Reading an antibody interface with a colicin-like immunity protein

The target is a self-protective colicin-like immunity protein from Oxalobacteraceae, possibly a single domain of it. Its site spans helical stretches around W30 to A35, E48 to M59 and E79 to L83, along with loop residues including E67 to L71.

Target sequence: MSEKLLRFVEEFLATESNAEVFADEFIKRWKKEGASGLALSDNPQLSEVLSSTFCLADMYNPDADRESYELDEHKLRVEIRKLIDGILLRSSA

Starting antibody Fv: VH: EVQLVESGGGLVQPGGSLRLSCAASGFTISSSLIHWVRQAPGKGLEWVASILVPVGLASYADSVKGRFTISADTSKNTAYLQMNSLRAEDTAVYYCARDSVLRAGGQPVMVVAYWGQGTLVTVSS VL: DIQMTQSPSSLSASVGDRVTITCRASQSSPDAEVAWYQQKPGKAPKLLIYSTSTLLSGVPSRFSGSRSGTDFTLTISSLQPEDFATYYCQQNEKSLVLTFGQGTKVELK

Co-folded model of the target and the binder:
Amino acid sequence: MSEKLLRFVEEFLATESNAEVFADEFIKRWKKEGASGLALSDNPQLSEVLSSTFCLADMYNPDADRESYELDEHKLRVEIRKLIDGILLRSSA
Amino acid sequence: EVQLVESGGGLVQPGGSLRLSCAASGFTISSSLIHWVRQAPGKGLEWVASILVPVGLASYADSVKGRFTISADTSKNTAYLQMNSLRAEDTAVYYCARDSVLRAGGQPVMVVAYWGQGTLVTVSS
Amino acid sequence: DIQMTQSPSSLSASVGDRVTITCRASQSSPDAEVAWYQQKPGKAPKLLIYSTSTLLSGVPSRFSGSRSGTDFTLTISSLQPEDFATYYCQQNEKSLVLTFGQGTKVELK
Repeated sequence: MSEKLLRFVEEFLATESNAEVFADEFIKRWKKEGASGLALSDNPQLSEVLSSTFCLADMYNPDADRESYELDEHKLRVEIRKLIDGILLRSSA
Repeated sequence: EVQLVESGGGLVQPGGSLRLSCAASGFTISSSLIHWVRQAPGKGLEWVASILVPVGLASYADSVKGRFTISADTSKNTAYLQMNSLRAEDTAVYYCARDSVLRAGGQPVMVVAYWGQGTLVTVSS
Repeated sequence: DIQMTQSPSSLSASVGDRVTITCRASQSSPDAEVAWYQQKPGKAPKLLIYSTSTLLSGVPSRFSGSRSGTDFTLTISSLQPEDFATYYCQQNEKSLVLTFGQGTKVELK
């Protein structure tokens, strides 16, 4: 089911969907997919993208009182894009 | 076998600089979340800085912000801590550490699971 | 910011004793999880327990962890000579932000 989760990430990047809703839902789905055990992905690049996206989503803060290490929506999108472009492009296809 | 080896510690005067290295083996740092944690003599563990290496996103404790910089060089499989404007209270053993994705009741969790041996930094006149 | 307060700061115990160390979080979400580390003098910390109650593979079953409200507890059911060490709790405030307790030193009585 990791392919569904990657598509969820790609959809977020392609649209103007709400970043807070995305961050909350991604964290929930990542935990749930890991727990299900069924149809697991063995692709190490995909696993790396999804666990790093979890870290980025966890660093998101919608409020103006965010710390310098926390992400607003713009930076969340930038960092996820960088992650997907950098990691998946290294797989040489 | 996963290993982290710190180096670059030593004696330095207040206001000076040092660069610590964290050489990784048994895994690729390019996919890693790396931390620096320090321990002053006779004191507890204090988080210093973290870097999510795939994207270069870094975070710092307030006590070091603006003075320390965490970075990584994936071609050398090594993380770094550049320490500037050093103070006596920066005297500590500096550990680097790595997160792993472990399982708890089937759920994935990110845990600081691997630690280096530490390198001593002494800031003294 | 989350503060982790360990108690006691030190304790003296004999081999065979039951030892309990508590780590209190200043704030606690229902999802909060704690890791426990053992550190011997001159050595790096070693992970014992993560996700509050899960033993790392290879850690003796005399170690256990639990939670009640904002209190997280490490228990050693029957203290062994190799268990004299300092113990730290740790929580992630955020994925890239770690918080440690002050430590609890377990000494031979």

Binder residues carry H: for the heavy chain or L: for the light, numbered sequentially along each; unprefixed residues are the target's. All structures are modelled, and each verdict on binding is a prediction from the modelled interface, not a measurement. Each candidate is made from the current lead, initially the starting design, and compared with it.

What happens with S to Y at position H:31 and K to A at position L:94? Predicted affinity falls sharply. Originally H:S31 rests against E48, while L:K94 forms a salt bridge with E70, hydrogen-bonds to the D58 backbone and lies against M59. Alanine cannot supply those polar bonds, a plausible cause, but the model finds no reliable placement to inspect.

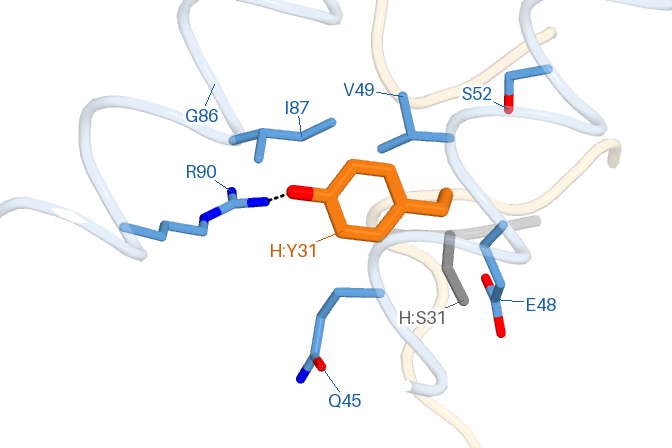
S to Y at position H:31 near Q45, E48 and V49, with the old side chain gray, the new orange and target residues blue. Throughout, dashed lines are the polar contacts of just the one model drawn; the text follows the consensus of the predictions, so the two can differ.

How about V to H at position H:55 with K to E at position L:94? The calculation strongly disfavors the pair and yields no dependable complex. H:V55 had nestled against K82 and L83, where histidine is bulkier and more polar. Glutamate at L:94 would face the like-charged E70. Either could be responsible.

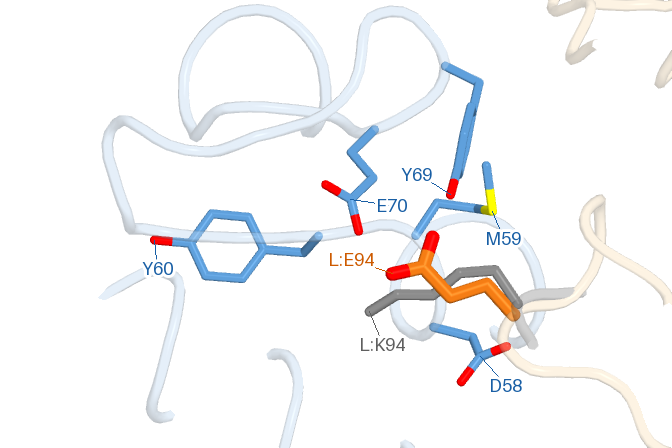
K to E at position L:94, with D58, M59 and E70.

What follows from S to Y at position H:31 and S to H at position L:95? Predicted affinity falls. The tyrosine reaches Q45 and V49, hydrogen-bonding to Q45. The histidine adds contact with F54 but loses the backbone hydrogen bond that L:S95 made to D58, and H:L52 slips from S52. Since H:Y31 allows a defined complex here, suspicion for its earlier failure shifts toward the alanine at L:94.

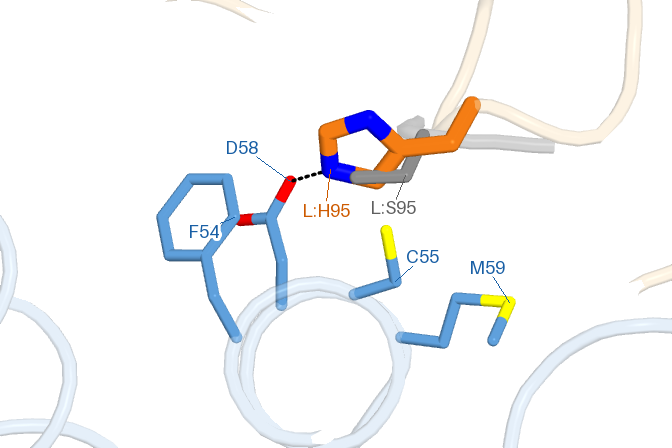
S to H at position L:95, with F54, C55 and D58.

And L to P at position H:57 with K to R at position L:94? Predicted affinity drops steeply, leaving the binding geometry uncertain. H:L57 had leaned on L71, and proline both shortens the side chain and constrains the loop. Arginine preserves the charge at L:94 but changes its shape, so charge alone may not suffice, though proline could explain the whole loss.

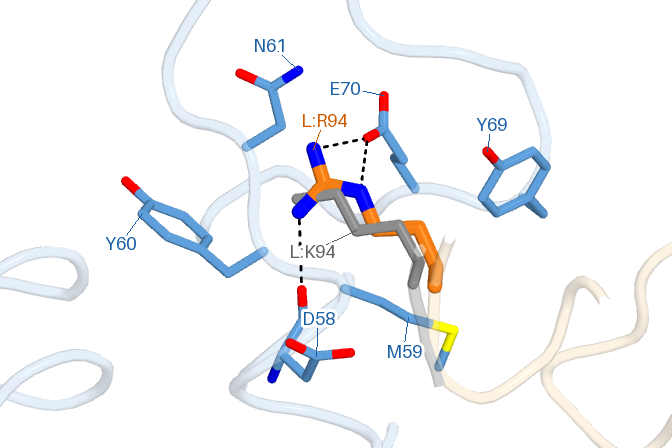
K to R at position L:94, with D58, M59 and E70.

What comes of G to R at position H:106 and E to V at position L:93? Predicted affinity rises, and this becomes the current lead. Where glycine only grazed the target, arginine hydrogen-bonds to the A35 backbone and lies along A35 and S36. L:93 still just brushes Y69, but removing its negative charge may help near an acidic loop. L:D1 also no longer sits close to E67.

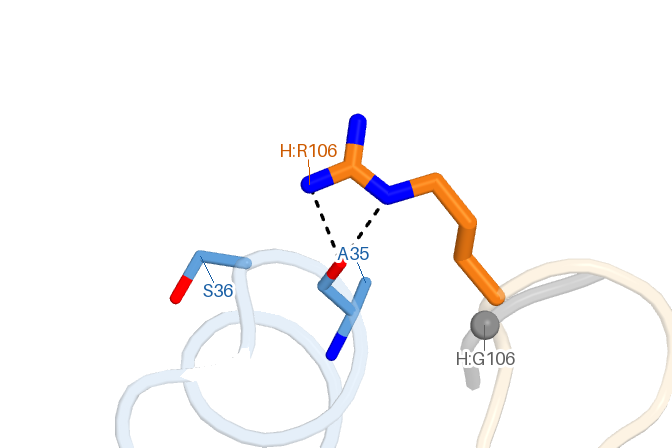
G to R at position H:106, with A35 and S36.

Where do P to M at position H:54 and R to N at position H:103 take us? The calculation disfavors them. Methionine makes fuller contact with E48 and L83, but the shorter asparagine loses arginine's hydrogen bond to the G34 backbone. The bonds from H:V55 to K82 and H:R106 to A35 also vanish, suggesting that both loops are disturbed.

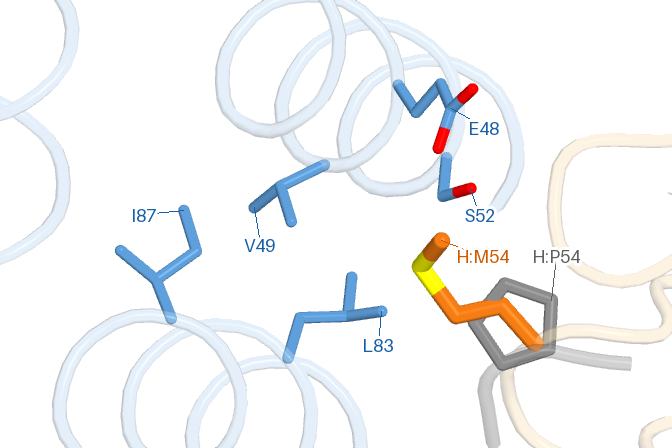
P to M at position H:54, with E48, S52 and L83.

What about L to P at position H:52 with R to H at position H:106? Predicted affinity falls a long way, and no trustworthy arrangement emerges. H:L52 had covered S52, C55 and L56, which proline probably cannot reach. Histidine may also miss arginine's bond to A35.

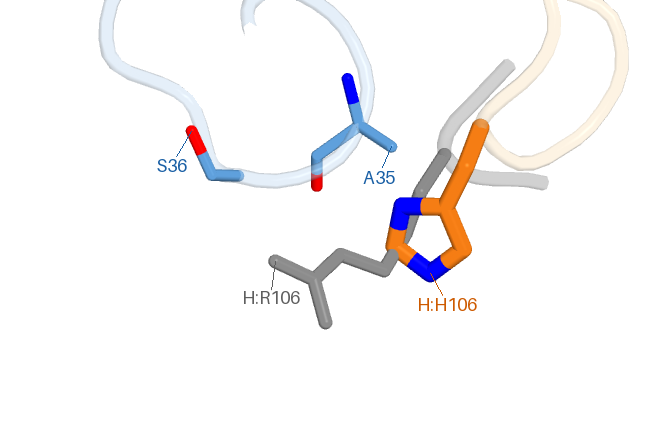
R to H at position H:106, with A35 and S36.

How do R to G at position H:106 and A to E at position H:113 fare? The calculation favors them, making this the current lead, with L:V93 retained. Returning to glycine gives up the A35 hydrogen bond, and H:113 has no lasting target contact as either residue. The contacts do not explain the gain, but the arginine is evidently dispensable.

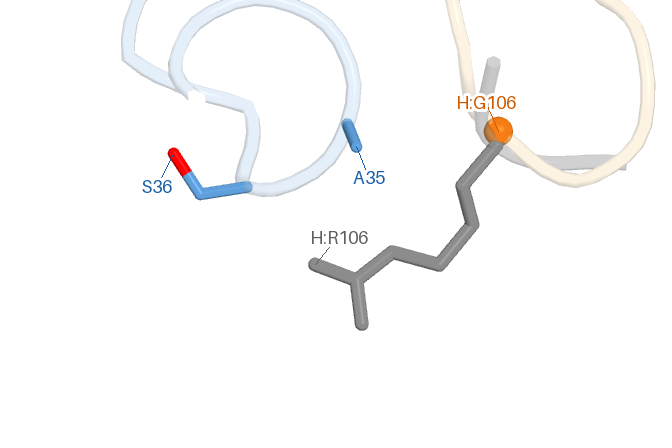
R to G at position H:106, with A35 and S36.

What do G to D at position H:106 and S to R at position L:95 bring? Predicted affinity falls. Aspartate, like glycine, only skims G34 and A35. Arginine keeps the backbone bond to D58, replaces serine's other hydrogen bond with a salt bridge and reaches F54. That looks attractive, but its bulk, or the lost flexibility at H:106, may cost more.

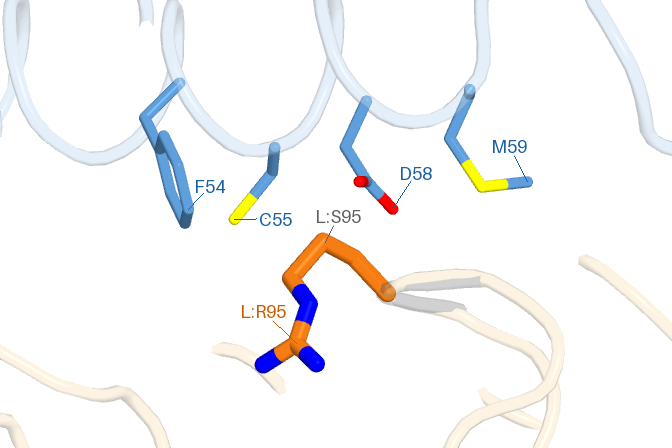
S to R at position L:95, with F54, C55 and D58.

Suppose L to N at position H:52 accompanies S to R at position L:95? This candidate is heavily disfavored by the calculation, with no credible binding geometry. L:R95 has already allowed a defined complex, which points toward H:52, where polar asparagine would be a poor substitute for leucine against C55 and L56.

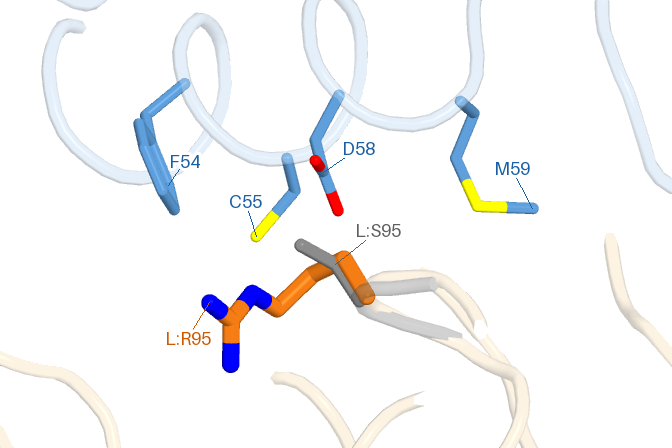
S to R at position L:95 near C55 and D58, with the variant overlaid on the earlier design's pose.

What is the effect of L to N at position H:33 and L to I at position L:96? Predicted affinity falls sharply. H:33 still grazes C55 and L:96 still meets M59, though neighboring L:S95 loses its packing against D58. Such small changes hardly explain the drop; the leucines may help shape the binder's own loops.

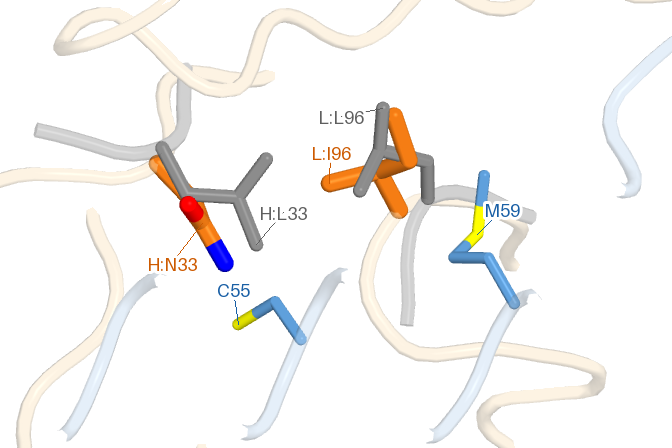
L to I at position L:96 and L to N at position H:33, with C55 and M59.

What happens with Q to E at position H:107 and P to L at position H:108? Predicted affinity rises, and the current lead takes both swaps. Glutamate settles against K31, which glutamine only brushed, and their opposite charges may help. Leucine keeps contact with W30 and G34, adds E33 and forms a backbone-to-backbone hydrogen bond with K31, plausibly through the amide hydrogen that proline lacks. H:G106 gains a similar bond with A35.

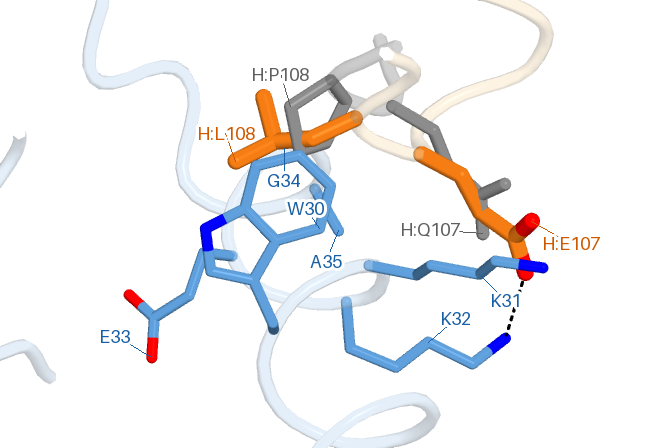
P to L at position H:108 and Q to E at position H:107, with W30 through A35.

How about G to S at position H:56 and R to E at position H:103? Predicted affinity holds about level, so the current lead stays. H:56 remains clear of the target. H:R103 by now only skims G34 and G37, and glutamate rests on G34, so positive charge seems unnecessary here.

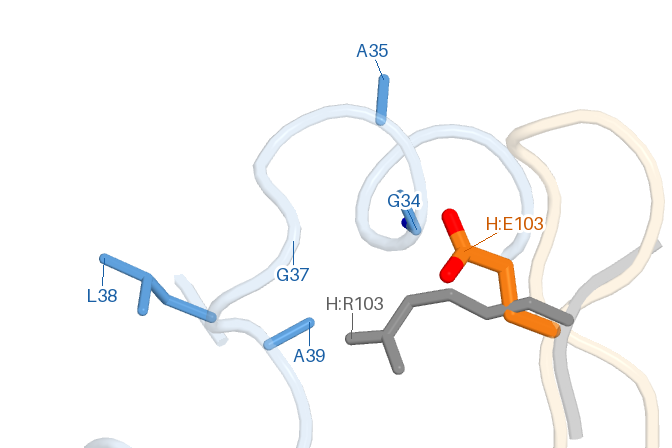
R to E at position H:103, with G34 and G37.

What follows from L to Y at position H:52 and G to A at position H:106? The calculation disfavors this candidate. Tyrosine hydrogen-bonds to S52 but gives up L56, while alanine keeps the A35 bond and adds packing there. Elsewhere H:V55 leaves K82, H:K65 loses its bond to S68 and L:S95 leaves C55, perhaps because the larger ring shifts the binder.

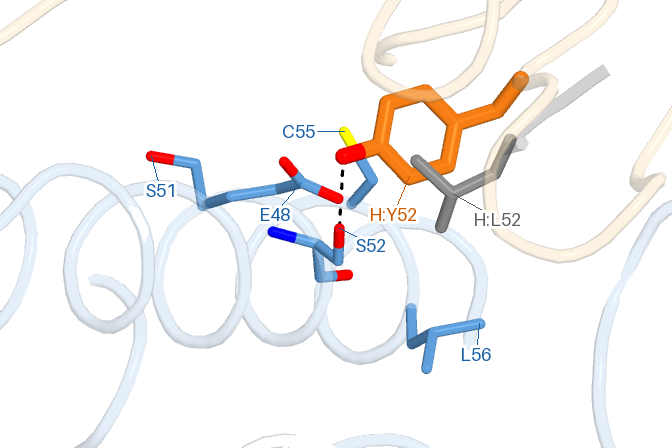
L to Y at position H:52, with S52, C55 and L56.

And N to R at position L:92 with V to E at position L:93? Predicted affinity is essentially unchanged, and the current lead stands. Neither new side chain steadily touches the target. H:S59 gains packing on Y69 while L:K94 loses it on E70. Valine at L:93 thus seems optional, at least when an arginine neighbor can offset glutamate's charge.

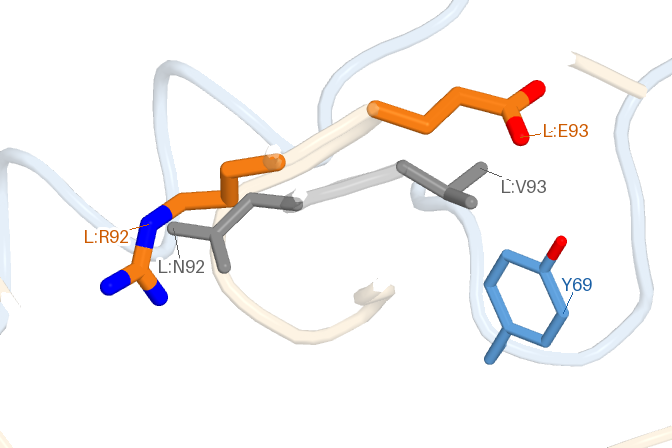
V to E at position L:93 and N to R at position L:92, with Y69.

What comes of L to P at position H:52 and R to F at position H:103? Predicted affinity falls steeply. Phenylalanine lies against G34, but proline abandons S52, C55 and L56, and H:V55 loses K82. Given the other swaps at H:52, losing leucine is the likelier cause.

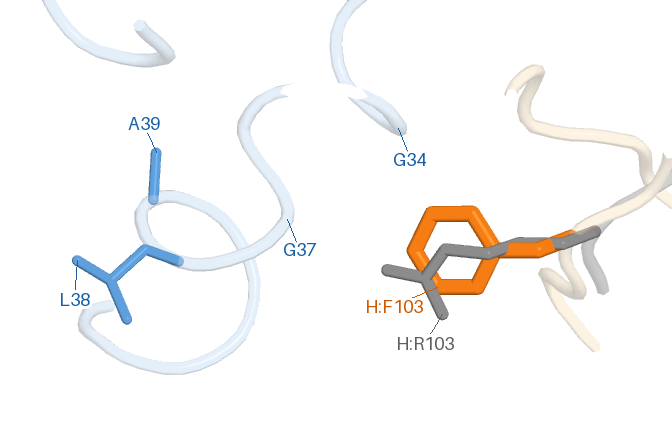
R to F at position H:103, with G34 and G37.

The best design overall carries L:V93, H:E107, H:L108 and H:E113. Its modelled interface is confident, and its predicted affinity is far above the starting design's.

Final sequence: VH: EVQLVESGGGLVQPGGSLRLSCAASGFTISSSLIHWVRQAPGKGLEWVASILVPVGLASYADSVKGRFTISADTSKNTAYLQMNSLRAEDTAVYYCARDSVLRAGGELVMVVEYWGQGTLVTVSS VL: DIQMTQSPSSLSASVGDRVTITCRASQSSPDAEVAWYQQKPGKAPKLLIYSTSTLLSGVPSRFSGSRSGTDFTLTISSLQPEDFATYYCQQNVKSLVLTFGQGTKVELK

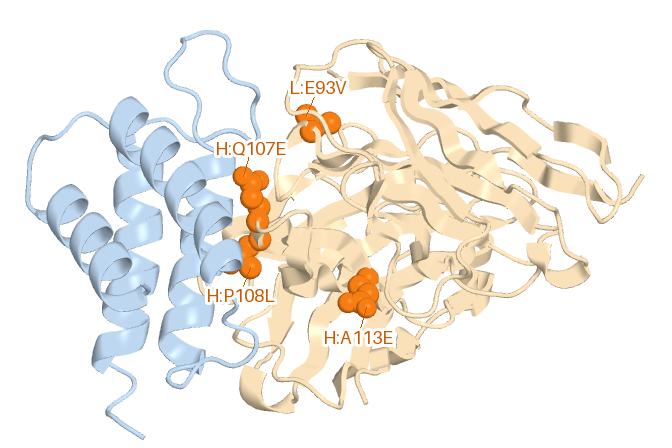
The whole final complex, target pale blue and binder pale orange, with side chains changed from the start as orange spheres.

So what does this target want? Since swaps came in pairs, each preference is an inference. The predictions favor leucine at H:52 against S52, C55 and L56, lysine at L:94 pairing with E70, and a small serine at L:95 hydrogen-bonding to D58. They favor H:E107 and H:L108 together along W30 to G34, with the loop backbone bonding to K31 and A35. Nonpolar contacts complete the modelled interface: H:V55 on L83, H:L57 on L71, H:M110 on W30, F54 and C55, L:L96 on M59 and L:V97 on Y69.

The predictions argue against proline or polar replacements at H:52, against replacing L:K94, against bulk at L:95, and against changing H:L33 and L:L96 together. An added hydrogen bond or salt bridge is not enough by itself: the calculation favors preserving the existing fit around it.